Student: What surface does this antibody Fv cover on its target, an ankyrin repeat protein from Meloidogyne incognita?

Target: MDIFMASSIGNYALVEEYILNNNELVNYKNKKGWTPIMYSAQSGNMDVCKLLLDNGANPELTNDVGKNANDLAVYWGHPPFN

Starting design: VH: EVQLVESGGGLIQPGGSLRLSCAASGLTVRDNTISWVRQAPGKGLEWVSVIDNFGRIRYADSVKGRFTISRDNSKNTLYLQMNSLRAEDTAVYYCARLGLRDASWGQGTLVTVSS VL: DIQMTQSPSSLSASVGDRVTITCQASQDIHDHLNWYQQKPGKAPKLLIYDADSLQTGVPSRFSGSGSGTDFTFTISSLQPEDIATYYCQQSLQTSRTFGQGTRLEIK

Computed backbone of the complex, before any changes:
Amino acid sequence: MDIFMASSIGNYALVEEYILNNNELVNYKNKKGWTPIMYSAQSGNMDVCKLLLDNGANPELTNDVGKNANDLAVYWGHPPFN
Amino acid sequence: EVQLVESGGGLIQPGGSLRLSCAASGLTVRDNTISWVRQAPGKGLEWVSVIDNFGRIRYADSVKGRFTISRDNSKNTLYLQMNSLRAEDTAVYYCARLGLRDASWGQGTLVTVSS
Amino acid sequence: DIQMTQSPSSLSASVGDRVTITCQASQDIHDHLNWYQQKPGKAPKLLIYDADSLQTGVPSRFSGSGSGTDFTFTISSLQPEDIATYYCQQSLQTSRTFGQGTRLEIK
Repeated sequence: MDIFMASSIGNYALVEEYILNNNELVNYKNKKGWTPIMYSAQSGNMDVCKLLLDNGANPELTNDVGKNANDLAVYWGHPPFN
Repeated sequence: EVQLVESGGGLIQPGGSLRLSCAASGLTVRDNTISWVRQAPGKGLEWVSVIDNFGRIRYADSVKGRFTISRDNSKNTLYLQMNSLRAEDTAVYYCARLGLRDASWGQGTLVTVSS
Repeated sequence: DIQMTQSPSSLSASVGDRVTITCQASQDIHDHLNWYQQKPGKAPKLLIYDADSLQTGVPSRFSGSGSGTDFTFTISSLQPEDIATYYCQQSLQTSRTFGQGTRLEIK
């Protein structure tokens, strides 16, 4: 399970482990341009969103369709953060 | 353009100490994950140590307790303090920014540990 | 630390041959694998990142594939300038461990 899936399902402990072993992953974009915080925002896992933000996640980054983490949170019916 | 320039290598006896420096330009050492990587003559690349942009530090098992990575952000310089040197520490030592999708390497500095 | 096992340790091939080098990680590193080329007397050069993505300016005869623990690096048609040692390196962790290297020579 990679950091994107861990963020999507809200596995806080695994996301924290990845970040402690490599903080560069916090803003790493996969092939669709998604960052970990985009997945946690889409799924509404707000504790993971906070973890990622506290470790330097940039919620303004956009994926290949131009959506940022707040856009994804709102589209899927979750409160925006920031 | 990113430039990394290592210095401080030389000949040292076993049990001795040496400090390597890596002067950076074109990047800020505080904001980057920067590694020391060594290569023994005729051998492969060996990751030695890293400091990340949060100041988190990791060492290879072969150097734990003997080597200390540090940085001086005001001089934009990375250091490797090497203590209790052994013959197997003989290598060219590179300073490198090993990014997820890019890399910048210095030219390396030679450390020779010999009687 | 994640250990990287690279095979073969050395390889001789003719110009125009297809060359294949493999790398195995001691744990699942997903696609966080890079390939480097090092020519004698020079620092290593990044060729492939994220297992299969070609770095800017790298010839298209170079390619990579794989995910998880098993990765492959391929030169589709070997050129004289490809004489070098090739290394895999995991980028999942900041402890950027390398494979042992594959020394490539031309017959």

Tutor: It covers the N-terminus and a stretch of helices and loops from Y18 to K31, and reaches N55. Numbering runs sequentially along each chain; H: and L: mark the binder's heavy and light chains, and target residues have no prefix. All structures and outcomes here are computed, and no experiment confirms them.

Student: What does the first round, L:D31N/L:D50E/L:D52E, do?

Tutor: The modelled interaction is about the same, so the starting design stays. L:N31 only grazes Y28, as the aspartate does. In CDR-L2, L:E50 preserves the hydrogen bond to Y28, while L:E52 loses the salt bridge to K31 without an evident net cost.

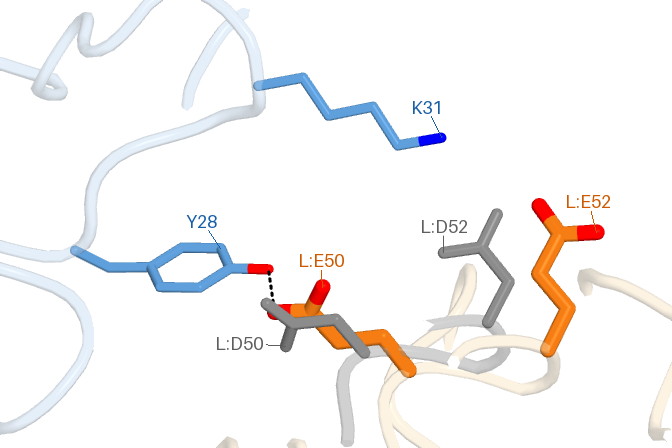
L:D50E and L:D52E near Y28 and K31, with old side chains gray, new ones orange and target residues blue. Dashes in these pictures mark polar contacts in a single prediction; the text follows the consensus of the predictions, so the two can differ.

Student: And H:R101F/L:D31P/L:D50W?

Tutor: It is predicted to bind far worse and is dropped. No reliable pose emerges, so the new contacts are unknown. Originally H:R101 hydrogen-bonds to the K29 backbone and L:D50 to Y28. Crowding this polar site with rings may hurt, as may the rigid proline.

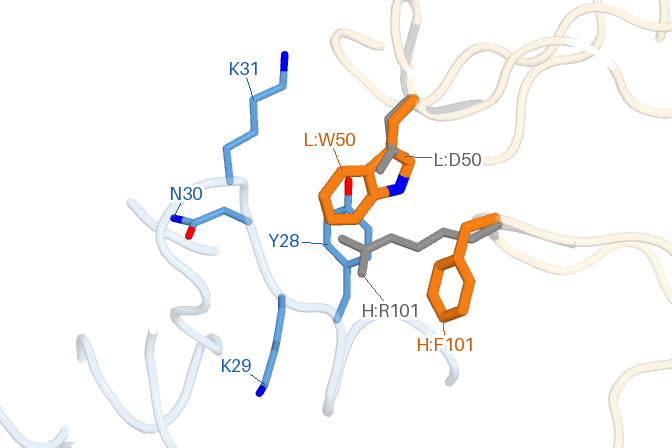
H:R101F and L:D50W laid onto the earlier pose, near Y28, K29 and K31.

Student: How about L:H30F, in CDR-L1?

Tutor: The modelled interface improves, making this the best design so far. Phenylalanine keeps histidine's contacts with M1 and D2 and also reaches Y18. A nonpolar ring probably suits the neighboring methionine and tyrosine.

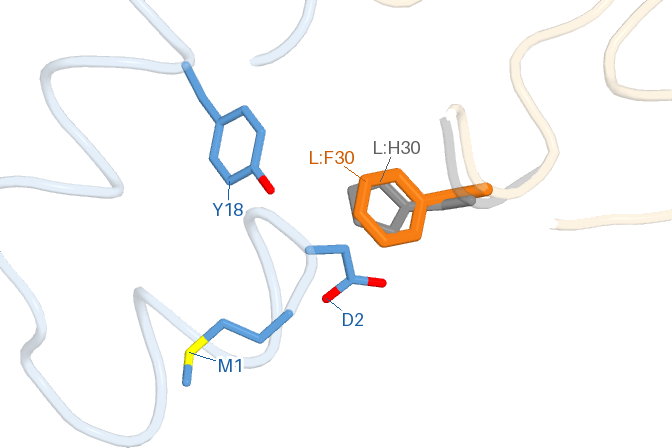
L:H30F beside M1, D2 and Y18.

Student: What if that ring gains a hydroxyl, L:F30Y?

Tutor: That is expected to be a weaker binder, so phenylalanine stays. Tyrosine still touches M1 and D2 and adds hydrogen bonds to Y18 and the M1 backbone. Perhaps these fail to repay the cost of taking the hydroxyl out of water.

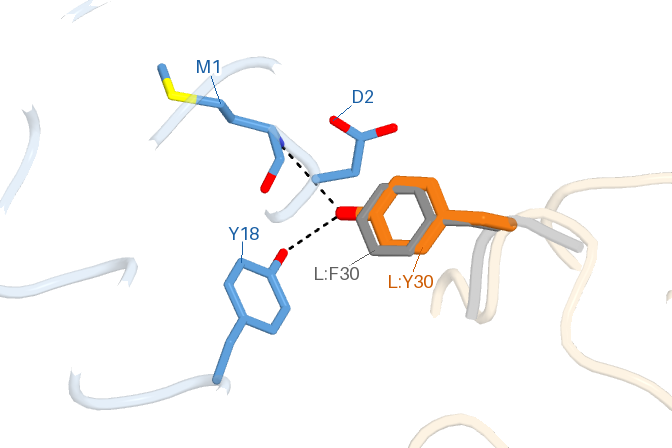
L:F30Y beside M1, D2 and Y18.

Student: What comes of H:R101K/L:T94N?

Tutor: The modelled interaction gets stronger, and both are carried forward. In CDR-H3, lysine retains arginine's contacts with Y28 and K29. In CDR-L3, asparagine keeps the backbone pairing with N21 but trades threonine's other hydrogen bond to it for packing. Elsewhere H:R97 gains a salt bridge to E24, H:L100 reaches L25, and H:R58 releases the L20 backbone. The benefit may lie in this resettling, and neither substitution can be credited alone.

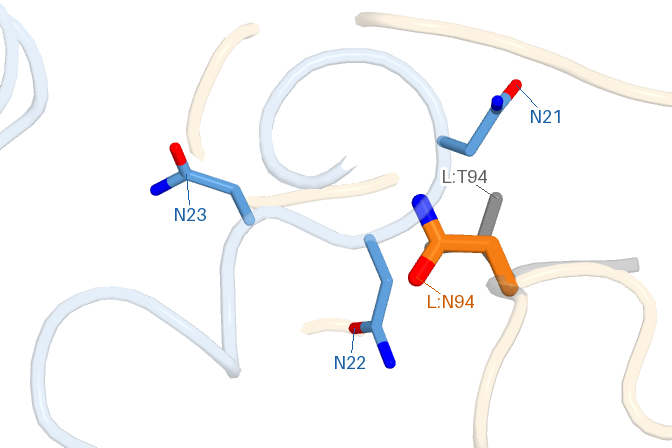
L:T94N near N21, N22 and N23.

Student: What about H:F54Y, in CDR-H2?

Tutor: The predicted binding hardly changes, and it is not kept. Either ring rests against N23 and N55. Tyrosine adds hydrogen bonds to the backbone of N55 and G56, which may merely replace bonds to water.

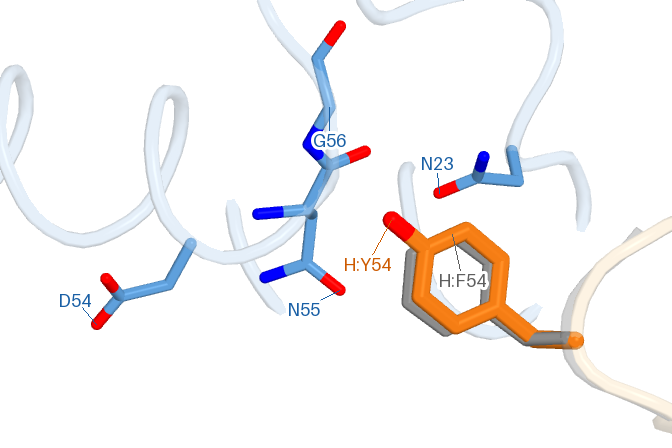
H:F54Y near N23, N55 and G56.

Student: And H:R58K?

Tutor: The modelled interface holds level, and arginine stays. Both side chains hydrogen-bond to N21, so either long, positive donor seems adequate.

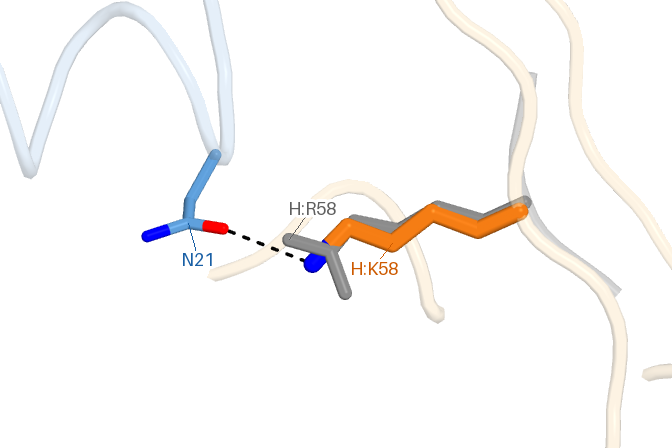
H:R58K beside N21.

Student: What happens with H:T28I/H:F54Y?

Tutor: It is predicted to bind about as well, and neither is adopted. Position H:28 in CDR-H1 has no lasting target contact with either residue, and tyrosine repeats its backbone hydrogen bonds to N55 and G56.

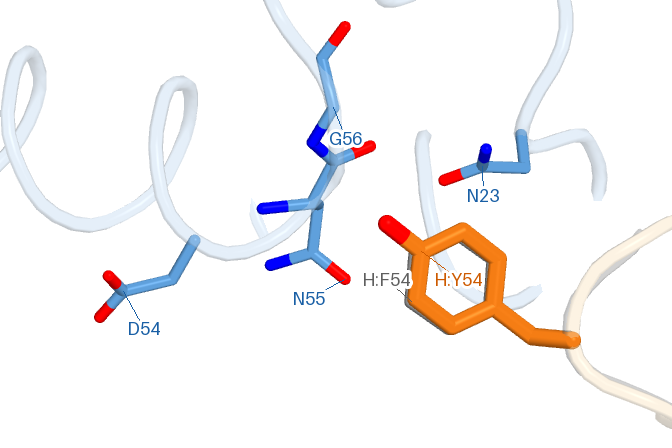
H:F54Y near N23, N55 and G56.

Student: How does H:D52E/H:K101V/L:R96H fare?

Tutor: The modelled interface deteriorates sharply, so it is discarded. The longer H:E52 gains a hydrogen bond to the N23 backbone, but valine loses the bond to K29 and most contact with Y28, and L:H96 gives up the salt bridge to E24. H:R56 also lets go of N55. Removing long, positive side chains is a plausible cause, though their separate effects are unknown.

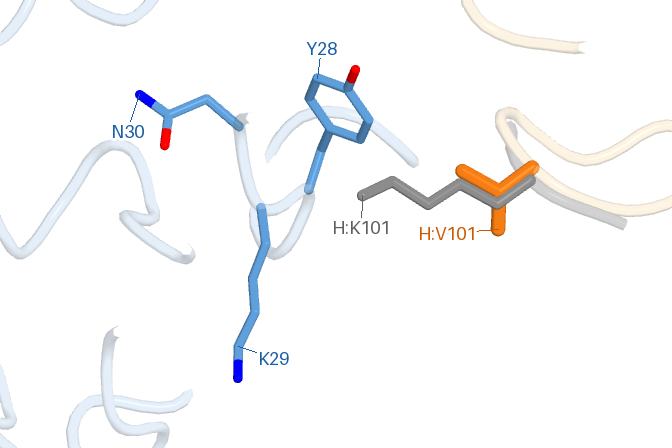
H:K101V near Y28, K29 and N30.

Student: And H:I34M/H:F54G/H:R58K?

Tutor: The modelled interaction is essentially unchanged, and the best design so far stands. H:34 stays clear of the target, and lysine again bonds to N21. Glycine gives up the ring's contacts with N23 and N55, suggesting that they contribute little.

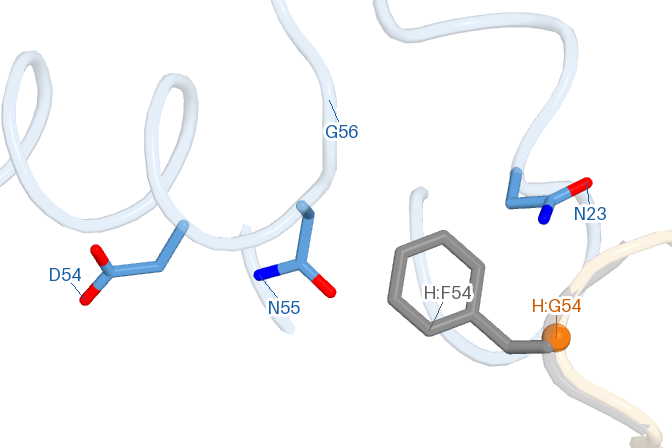
H:F54G near N23, N55 and G56.

Student: What does H:T33K/L:L92I do?

Tutor: It is expected to be a much weaker binder and is set aside. Where threonine simply touches E24, lysine adds a salt bridge and bonds to N22 and N23, but H:R97 loses its own bridge to E24, perhaps through competition. Isoleucine keeps the backbone bond to N22 yet loses leucine's contact with Y18, possibly because it branches closer to the backbone.

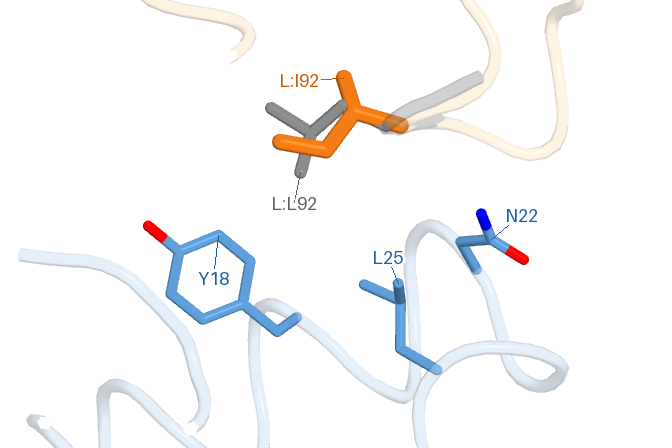
L:L92I near Y18, N22 and L25.

Student: And H:T33G/L:D50F?

Tutor: The modelled interaction gets much weaker, so neither is retained. Glycine loses contact with E24. Phenylalanine still touches Y28 but cannot make aspartate's hydrogen bond to it, although L:D31 picks one up. H:R97, H:L100 and H:K101 lose contacts with E24, L25 and Y28 respectively, suggesting that the center of the interface loosens.

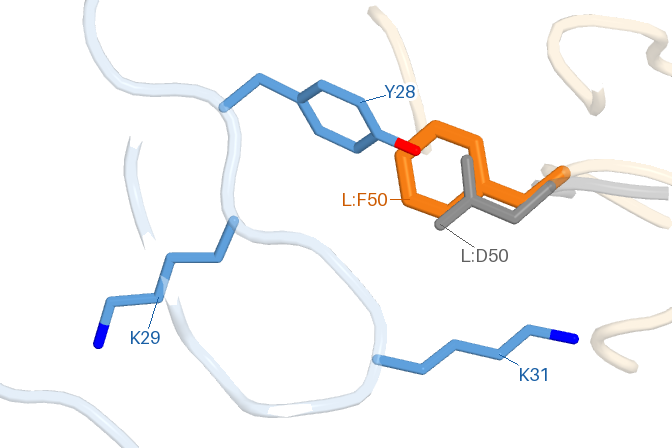
L:D50F near Y28, K29 and K31.

Student: What about H:F54S/L:D31E/L:L92F?

Tutor: This is predicted to bind better and becomes the best design so far. L:F92 keeps the Y18 and N22 contacts and extends to L25. L:E31 is long enough to lie against Y28 and hydrogen-bond to it. H:S54 touches N23 but no longer N55, while H:D52 and H:N53 engage N23 and H:T33 bonds to E24. Together these apparently outweigh L:F30 leaving Y18 and L:R96 leaving E24, though no substitution is isolated.

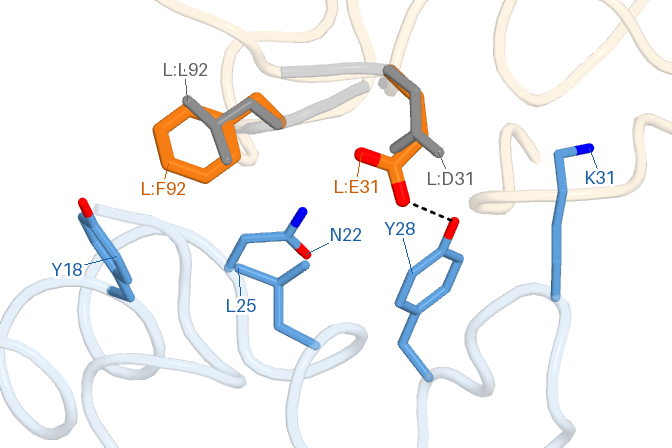
L:L92F and L:D31E near Y18, L25 and Y28.

Student: And L:H32S?

Tutor: The modelled interface deteriorates, so histidine remains. Its ring lies against L25 and Y28, whereas serine scarcely reaches Y28. L:E31 also leaves Y28 and sits near the like-charged D2. The ring probably both fills space and steadies its neighbor.

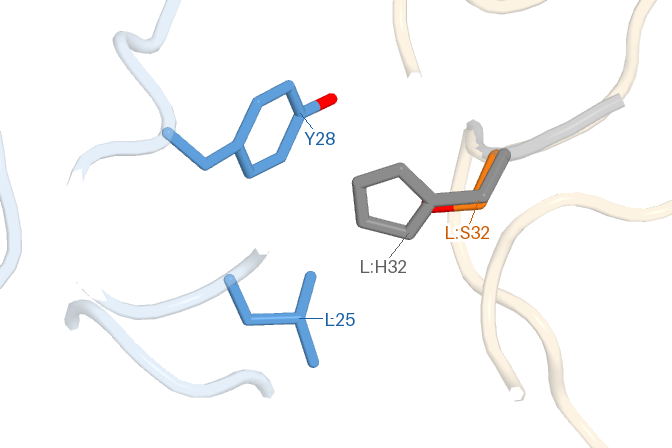
L:H32S beside L25 and Y28.

Student: What follows from H:L100F/L:F30A?

Tutor: It is predicted to bind far worse and is dropped. H:F100 touches E24, L25 and Y28 just as leucine does, but alanine loses M1. H:D52 loses its bond to N23 and H:R56 its bond to N55. Lost packing at M1 or displacement by the bulkier H:F100 could be responsible.

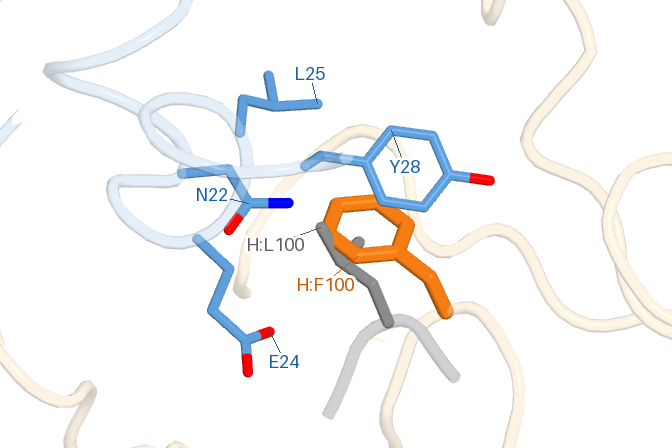
H:L100F near E24, L25 and Y28.

Student: And H:L100F/L:F30H/L:D52E?

Tutor: The modelled interaction again gets much weaker, and nothing is kept. H:F100 retains leucine's partners, L:H30 exchanges M1 for Y18, and L:E52 keeps the K31 salt bridge. H:D52 loses N23, and L:R96 replaces H:R97 at E24. Phenylalanine at H:100 is suspect, but both rounds also remove L:F30, which earlier outperforms histidine.

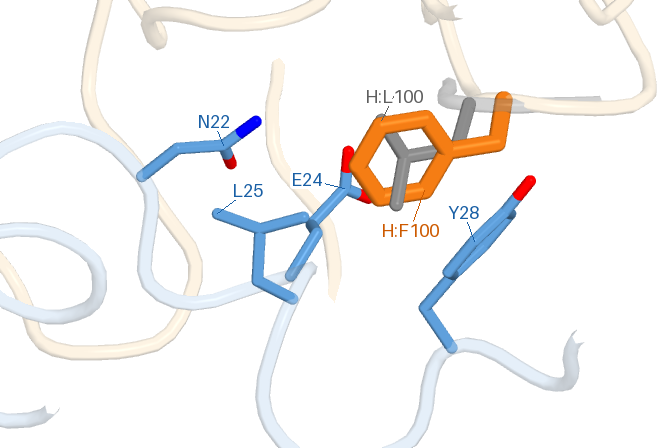
H:L100F near N22, E24, L25 and Y28.

Student: What about H:L100E/L:H32Y/L:S53Y?

Tutor: It is expected to be a weaker binder, so it is not adopted. Glutamate abandons leucine's packing and puts negative charge near E24, a likely penalty, while H:K101 loses Y28 and K29. L:Y32 keeps histidine's partners, and L:Y53 touches K31 without serine's hydrogen bond.

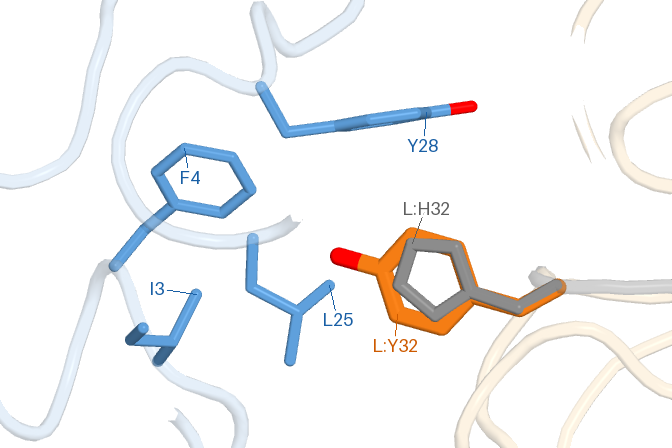
L:H32Y near L25 and Y28.

Student: Which design is best overall?

Tutor: The one carrying H:F54S/H:R101K/L:H30F/L:D31E/L:L92F/L:T94N. It is predicted to bind far better than the start, with a confidently modelled interface.

Final design: VH: EVQLVESGGGLIQPGGSLRLSCAASGLTVRDNTISWVRQAPGKGLEWVSVIDNSGRIRYADSVKGRFTISRDNSKNTLYLQMNSLRAEDTAVYYCARLGLKDASWGQGTLVTVSS VL: DIQMTQSPSSLSASVGDRVTITCQASQDIFEHLNWYQQKPGKAPKLLIYDADSLQTGVPSRFSGSGSGTDFTFTISSLQPEDIATYYCQQSFQNSRTFGQGTRLEIK

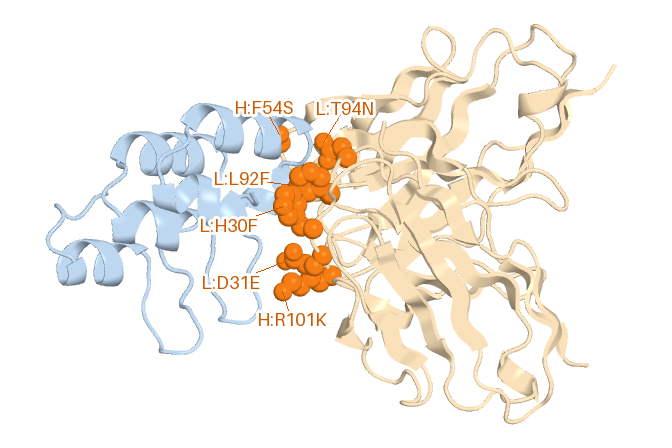
The final complex, target pale blue and binder pale orange, with side chains that differ from the start as orange spheres.

Student: So what does this target want from a binder?

Tutor: The predictions favor nonpolar packing around M1, Y18, L25 and Y28, with phenylalanine at L:30 and L:92 and leucine at H:100, plus a ring at L:32. Y28 suits acidic hydrogen-bond partners at L:31 and L:50, with lysine at H:101 reaching the K29 backbone. E24 suits threonine at H:33 and a salt bridge from H:R97, while the CDR-L3 backbone holds N21 and N22. H:54 and H:58 appear tolerant.

They disfavor tyrosine at L:30 and serine at L:32. Less certainly, since these come in combinations, they argue against aromatics at L:50 or H:100, negative charge beside E24, lysine or glycine at H:33, and nonpolar residues at H:101. Extra hydrogen bonds alone are no guarantee of better predicted binding.